Student: The target is an ADP ribosyltransferase domain-containing protein from Actinopolyspora mortivallis, possibly just one domain of it.

Its sequence is: MALRRYVGEDASTINDTLRNGDAFDREYMSREVEHLRNALDNMPTPENPVVYRDLHVAPENLSKLLDRYVPGETVTEPGFTSASKDLPPEMFGDQPGFERVRMIIDEPKNAVDLEKLNPDEREVLWKNDHRFAVDEVTRDSDGNLKIRLTDVGQKGE

The starting design, a 64-residue minibinder, is: SEEEKRRLRRRIIELLDELLRIAEERGDEKRASMVYAIKYVHGSLKTEEALRLIIEILEEMLAQ

The two are predicted to dock like this:
């Protein structure tokens, strides 16, 4: 047994598996996902009325994003979704050649507040398979894509 | 320094291993779930200060 597997699994591996993995990969990860889901049930709900998720999206992936995030529809996110309580600085996270996408997520009532575990990040986190209603998709004057979302609930609820 | 950060990350892994072993021996599902939550967030820690904070939390858990 490779001890490294139990200790070395991180957020990006978990979420890549949930988003892109086959049934075998997801079954392999299922115990860790279950434990993480249970841990989140014991954490406080954020009081923030809105949180922000900023992304850099490669141009070849932008059309896939926009095909999923359609105003008036609901998106199910198979991975654990993170967001920040703080509005990021305008120049923060600029990456040449990538599209900047800001998700503005209203009423994060089903997220949990991770601040006690990582106070520098002021992070909130949703369980995997969470659903968000897409309220609006716009571009600002600088060309940044803005997607306004509302927290709906877990898949199957 | 990058060398110090690597040392601190190694320490975190050691503590997570120990805590998970203890949680499994005790059948302590709540502790096990908290260990997995810390494991999930620790990869996003970038500064020595954040790494040391997580170590303090893990050491406090170990003392219980």
């Amino acid at each position: 047994m490779a001890l490294r597997r139990y200790v070395g699994e991180d957020a990006s591996t978990i979420n890549d598996t949930l988003r892109n993995g086959d049934a075998f990969d997801r079954e392999y990860m299922s115990r860790e996902v279950e434990h993480l889901r249970n841990a989140l049930d014991n954490m406080p709900t954020p009081e923030n009325p809105v949180v922000y998720r900023d992304l850099h999206v490669a141009p070849e992936n932008l059309s896939k994003l926009l095909d999923r995030y359609v105003p008036g529809e609901t998106v199910t996110e198979p991975g654990f979704t993170s967001a920040s309580k703080d509005l990021p600085p305008e120049m923060f996270g600029d990456q040449p050649g990538f599209e900047r996408v800001r998700m503005i997520i209203d009423e994060p009532k089903n997220a949990v507040d991770l601040e006690k575990l990582n106070p520098d990040e002021r992070e909130v986190l949703w369980k995997n398979d969470h659903r968000f209603a897409v309220d609006e998709v716009t571009r600002d004057s600088d060309g940044n894509l803005k997607i306004r979302l509302t927290d709906v609930g877990q898949k199957g609820e | 320094s990058e060398e110090e950060k690597r040392r601190l990350r190694r320490r975190i892994i050691e503590l997570l291993d120990e805590l998970l072993r203890i949680a499994e021996e005790r059948g302590d599902e709540k502790r096990a779930s908290m260990v997995y939550a810390i494991k999930y967030v620790h990869g996003s820690l970038k500064t020595e200060e954040a790494l040391r904070l997580i170590i303090e939390i893990l050491e406090e858990m170990l003392a219980q």

Where does it sit?

Tutor: Against the target's helical residues A11 to N15 and E32 to L40, flanked by loops at Y6 to D10 and L114 to E121. Every structure and binding change here is a computational prediction, not an observation. Mutations are always in the binder, and each variant is compared with the baseline, the best design so far.

Student: In the binder's second helix, S33 hydrogen-bonds to target H35 and touches N38 and A39. What does S33Y do?

Tutor: It is predicted to impair binding. The variant cannot be placed reliably, perhaps because the ring is too bulky here.

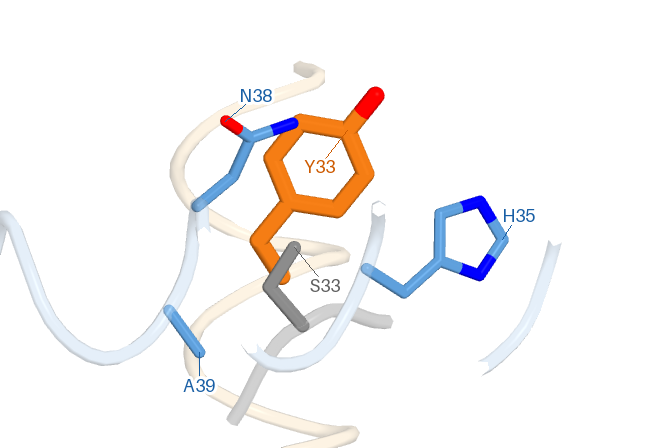
S33Y near target H35, N38 and A39, with the old side chain gray, the new one orange and target residues blue. In every panel, a dashed line is a polar contact in that particular model; the text goes by what most predictions agree on, which may be fewer bonds.

Student: On that helix, K39 forms a salt bridge with target E32, bonds to the Y6 backbone and touches V7. What about K39E?

Tutor: Predicted binding hardly changes. The glutamate rests against target Y6 and V7 without either polar link, so those links seem dispensable.

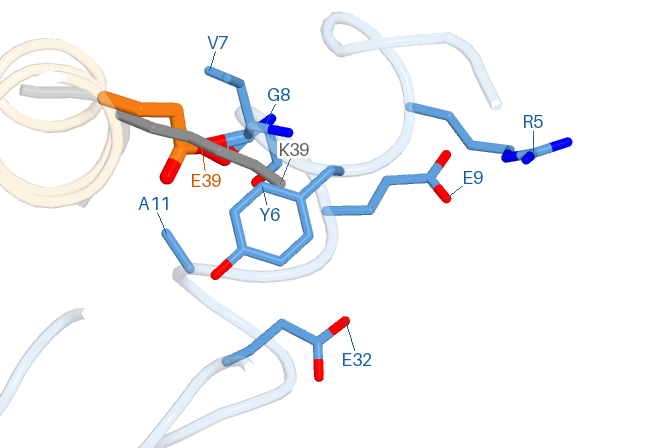
K39E with target Y6, V7 and E32.

Student: And S33A+K39Y+L45Q? That also replaces L45, a loop residue lying against target N118.

Tutor: Affinity is expected to stay similar. The alanine keeps contact with target A39, the tyrosine meets G8, and the glutamine hydrogen-bonds to N118. Gains and losses may cancel.

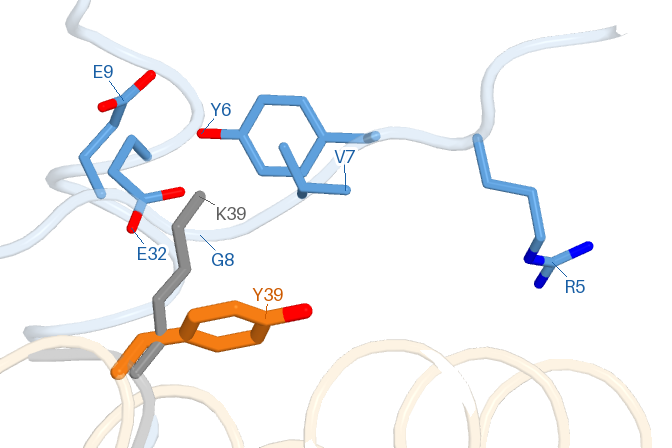
K39Y with target V7, G8 and E32.

Student: M34, in the second helix, leans on target M43. How does M34Y fare?

Tutor: It is expected to reduce affinity, and no dependable complex emerges. A rigid ring may fit less easily than flexible methionine.

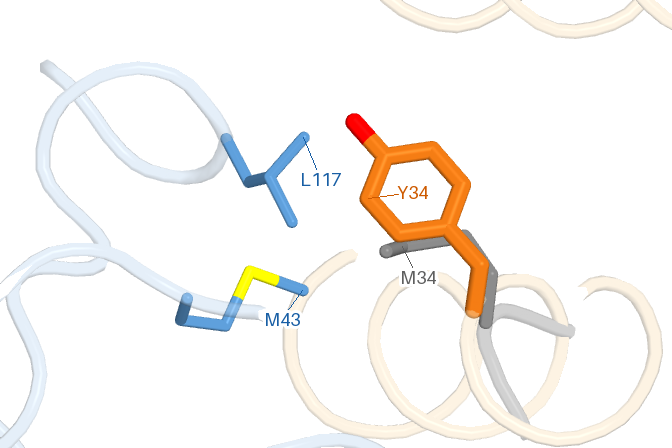
M34Y with target M43 and L117.

Student: Next is D17E+Y40W+I57V. First-helix D17 touches target V7, and third-helix I57 grazes K116. Y40, in the second, nestles among target A11, I14, L36 and L125 and hydrogen-bonds to N15.

Tutor: Binding is predicted to be about the same. Tryptophan keeps those nonpolar neighbours, adds target F80 and bonds to E123 instead of N15, so the pocket seems to accept another large aromatic. The glutamate still meets V7, while the valine has no lasting contact.

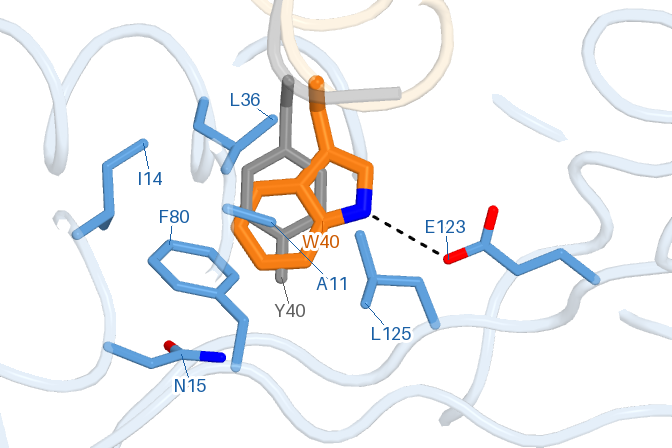
Y40W with target A11, I14, N15, L36, F80, E123 and L125.

Student: What about K39L+L45W+A50G? The first two replace the contacts around target E32 and N118, and third-helix A50 just brushes target D120.

Tutor: This set is predicted to impair binding, with no trustworthy placement. Tryptophan might crowd the loop, or glycine loosen the helix, but the effects cannot be separated.

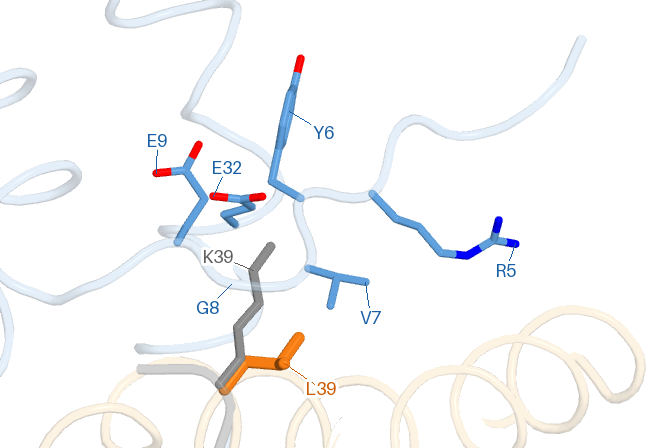
K39L with target Y6, V7 and E32.

Student: And A50S alone, at that same spot beside target D120?

Tutor: That is expected to enhance affinity, and it becomes the baseline. The new hydroxyl hydrogen-bonds to D120, probably turning a marginal contact into a useful one. Binder Y40 also reaches target F80, and binder V41 reaches N118.

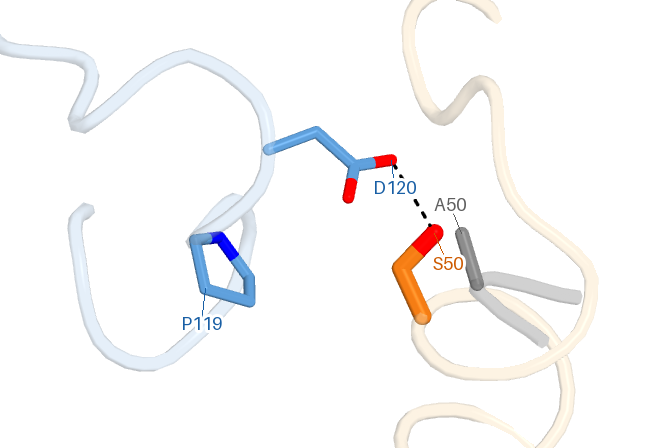
A50S with target P119 and D120.

Student: Now A37S+H42F+L45I. In the second helix, A37 lightly touches target L36, A39 and M43, and H42 has no regular partner. L45 lies against target N118.

Tutor: The prediction is greatly impaired binding, without a reliable arrangement. A hydroxyl may suit those nonpolar neighbours poorly, though either other mutation could be responsible.

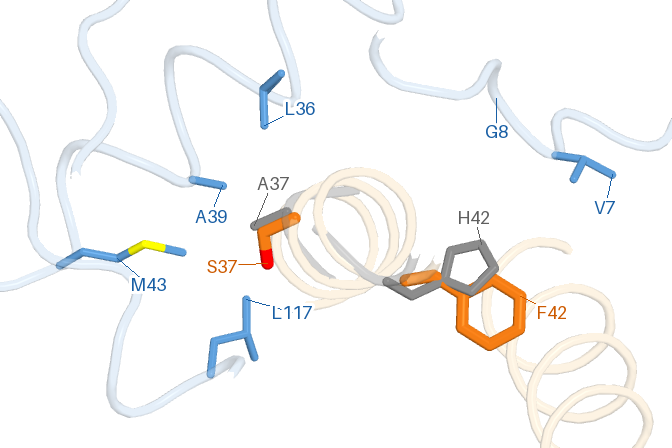
A37S and H42F with target V7, L36, A39, M43 and L117.

Student: Loop residue K46 forms a salt bridge with target E121, and its backbone bonds to D120. What does K46R do?

Tutor: Expected affinity is essentially unchanged. Arginine keeps both interactions, so either positive side chain seems to serve.

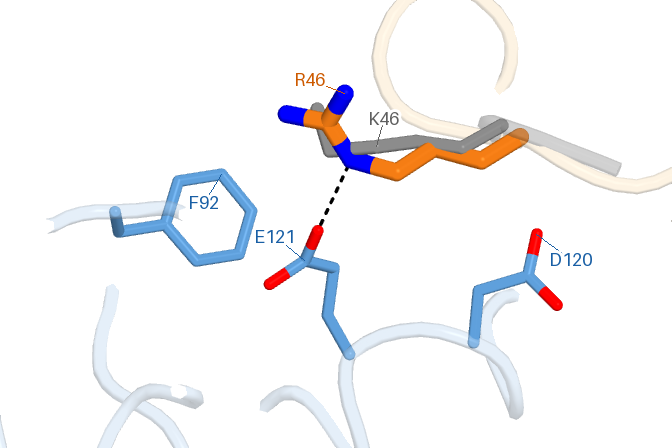
K46R with target D120 and E121.

Student: And Y40R, replacing the ring that sits among target A11, L36, F80 and L125 and bonds to N15?

Tutor: It is expected to reduce affinity sharply. No convincing complex forms in the model, plausibly because a charge is costly in that largely nonpolar pocket.

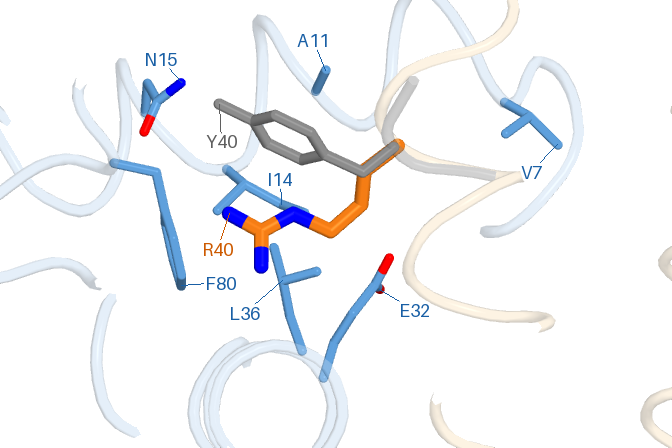
Y40R, laid onto the earlier design's pose, with target A11, N15, L36 and F80.

Student: Binder Y36, in the second helix, lies against target E32 and H35. What about Y36N?

Tutor: Binding is predicted to be much impaired, and the placement becomes uncertain. Asparagine probably cannot cover the surface that the ring does.

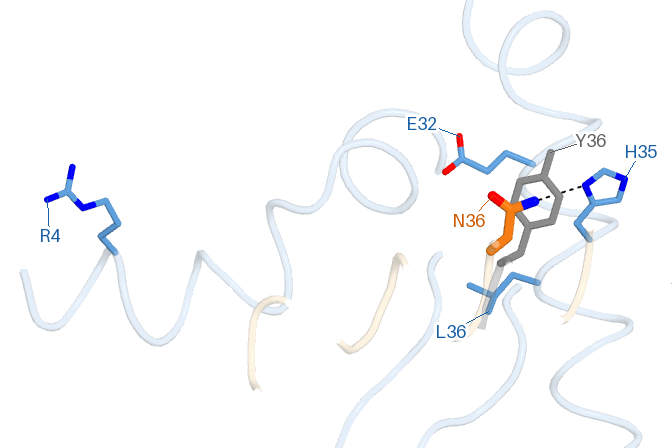
Y36N with target E32, H35 and L36.

Student: Then D17E+E24V+A37R. In the first helix, D17 now lacks a steady partner and E24 pairs with target R31. A37 skims target L36, A39 and M43.

Tutor: A large reduction in affinity is expected, with no credible pose. D17E appeared earlier in a neutral variant, so suspicion falls on the lost salt bridge or the arginine among nonpolar residues.

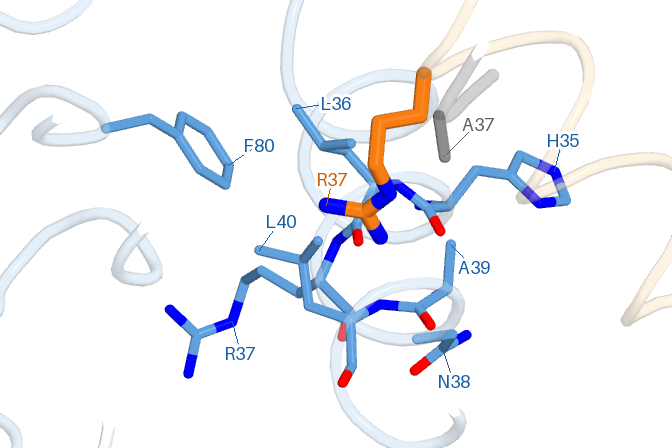
A37R, laid onto the earlier design's pose, with target L36, A39 and L40.

Student: How about Y40T+K46N+L53V? Y40 fills its pocket, K46 pairs with target E121, and third-helix L53 grazes target K116 and P119.

Tutor: These are predicted to impair binding severely, leaving the complex ill-defined. Threonine would underfill the pocket and asparagine cannot form the salt bridge, but neither effect is isolated.

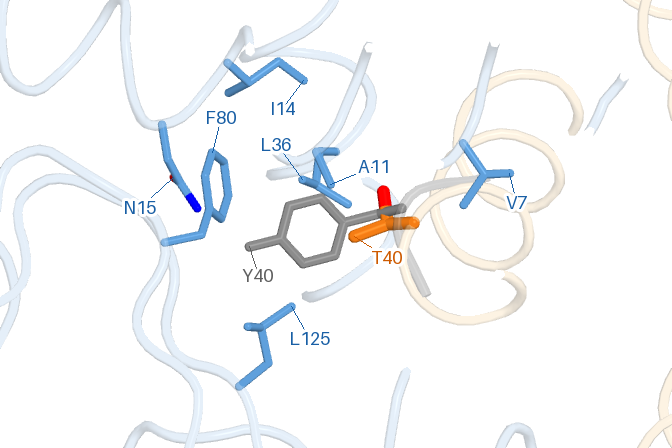
Y40T with target A11, I14, N15, L36, F80 and L125.

Student: In this baseline, S33 bonds to the backbone of target H35 and touches A39. What does S33L do?

Tutor: It is expected to reduce affinity greatly, again without a dependable placement. Together with tyrosine, that suggests bulky side chains fit badly here.

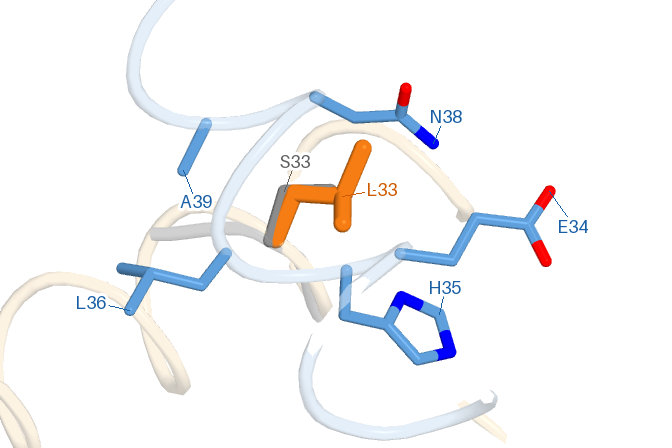
S33L, laid onto the earlier design's pose, with target H35, N38 and A39.

Student: And S33D+S44G+I57R? Besides that serine by target H35, it replaces second-helix S44, which bonds to target N118, and I57, which brushes L117.

Tutor: This is predicted to improve binding greatly, and all three mutations enter the baseline. Aspartate hydrogen-bonds to target H35 and touches N38 and A39, glycine bonds to N118 through its backbone, and arginine has no steady partner. A compact polar residue may suit position 33, but the credit belongs to the set.

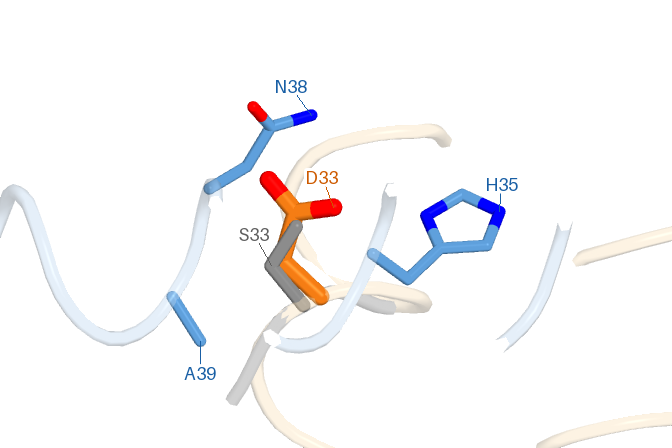
S33D with target H35, N38 and A39.

Student: Next, L16M+A37L+K46E. First-helix L16 has no regular target contact, A37 skims target L36, A39, M43 and L117, and K46 engages target D120 and E121.

Tutor: The combination is expected to reduce affinity. Leucine settles against target L36, A39, L40, M43 and L117, and methionine finds no partner. Glutamate puts a negative charge beside target E121, and that repulsion may outweigh the added packing.

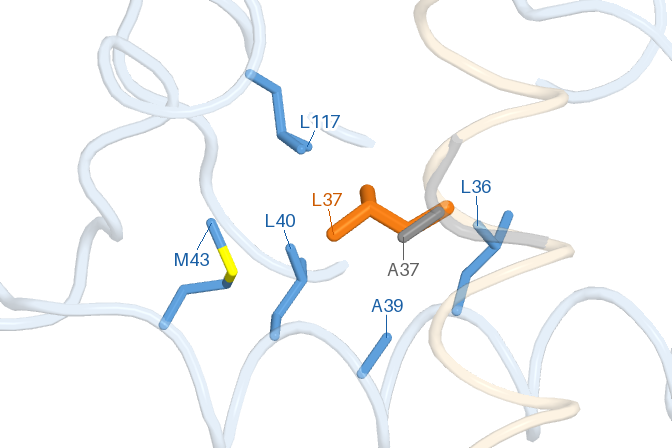
A37L with target L36, A39, L40, M43 and L117.

Student: What about R31M+V35T+A37L? Binder R31 and V35, in the second helix, have no lasting target contacts, and A37 has only those light ones.

Tutor: Here binding is predicted to improve, and all three are carried forward. Leucine fills the space among target L36, A39, L40, M43, L114 and L117, while the other two still lack partners. Nonpolar packing is the likeliest reason, though A37L is never tried alone.

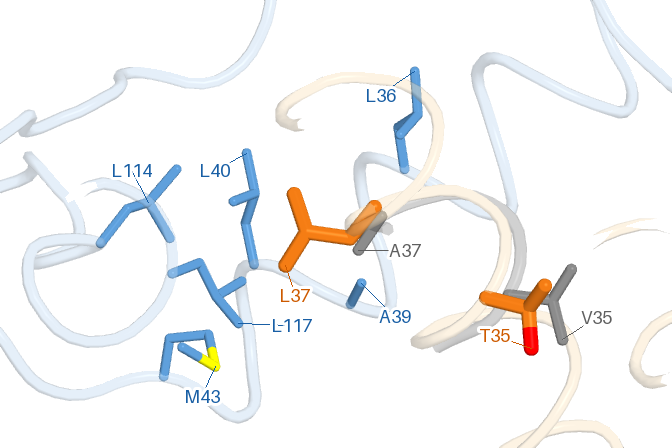
A37L and V35T with target L36, A39, L40, M43, L114 and L117.

Student: Third-helix I54 rests against target L117. What does I54V do?

Tutor: No real change in affinity is expected, so the baseline stays. The shorter valine only just reaches L117, suggesting that this contact contributes little.

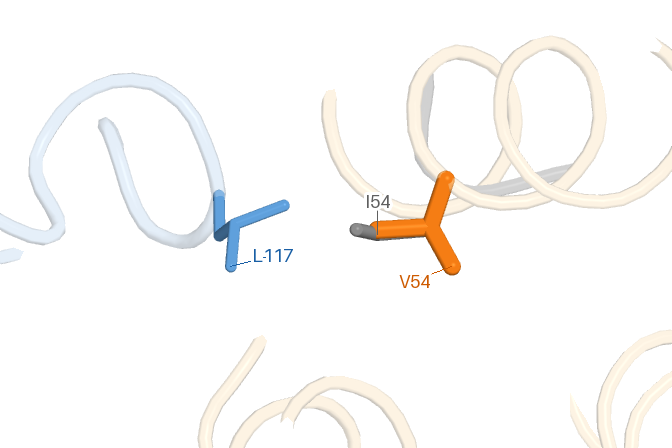
I54V with target L117.

Student: And L20A+L37I+T47L? First-helix L20 touches target V7, L37 occupies the nonpolar patch, and loop residue T47 bonds to target D120 through both backbone and side chain.

Tutor: Together they are predicted to impair binding substantially. Alanine loses target V7, isoleucine loses L36, and leucine touches D120 without the hydrogen bonds. Binder D33 and K46 also lose bonds to target H35 and D120, respectively. Any of these losses could matter.

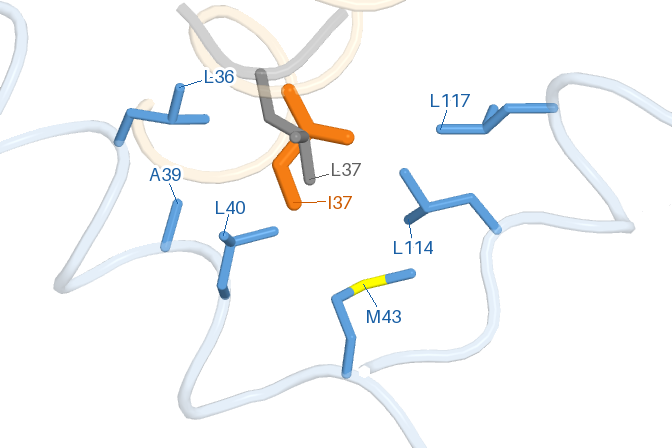
L37I with target L36, A39, L40, M43, L114 and L117.

Student: Which design comes out best overall?

Tutor: The one carrying R31M+S33D+V35T+A37L+S44G+A50S+I57R. It is predicted to bind far better than the start, with a confidently modelled interface in which binder R57 now bonds to the backbone of target K116.

Its sequence is: SEEEKRRLRRRIIELLDELLRIAEERGDEKMADMTYLIKYVHGGLKTEESLRLIIERLEEMLAQ

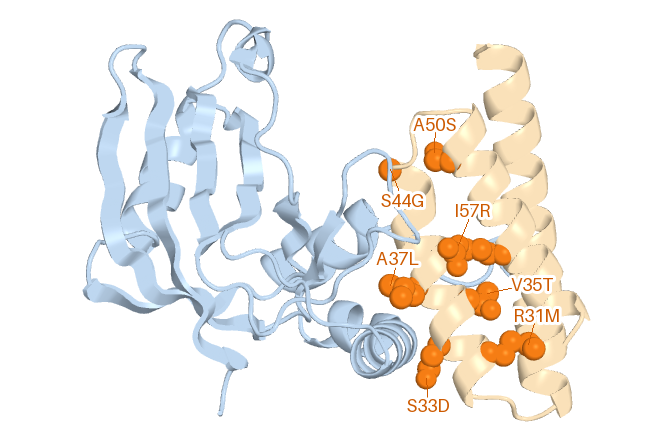
The final complex, target pale blue and binder pale orange, with side chains that differ from the start as orange spheres.

Student: So what does this target want from a binder?

Tutor: The predictions favor a second helix with a large aromatic at 40, in the pocket of target A11, I14, L36 and L125, and tyrosine at 36, against target E32 and H35. They also favor leucine at 37, in the patch around target M43 and L117, and a compact residue such as aspartate at 33, although support for those two comes from combined mutations.

Along the target's acidic loop, they favor serine at binder position 50 and threonine at 47, both bonding to D120, with a positive side chain at 46 for E121. Binder positions 39 and 54 appear more forgiving.

They disfavor bulk at binder position 33, tyrosine at 34, asparagine at 36 and arginine at 40. With less certainty, they also argue against a small side chain at 40, polar or charged ones at 37, and a negative charge at 46.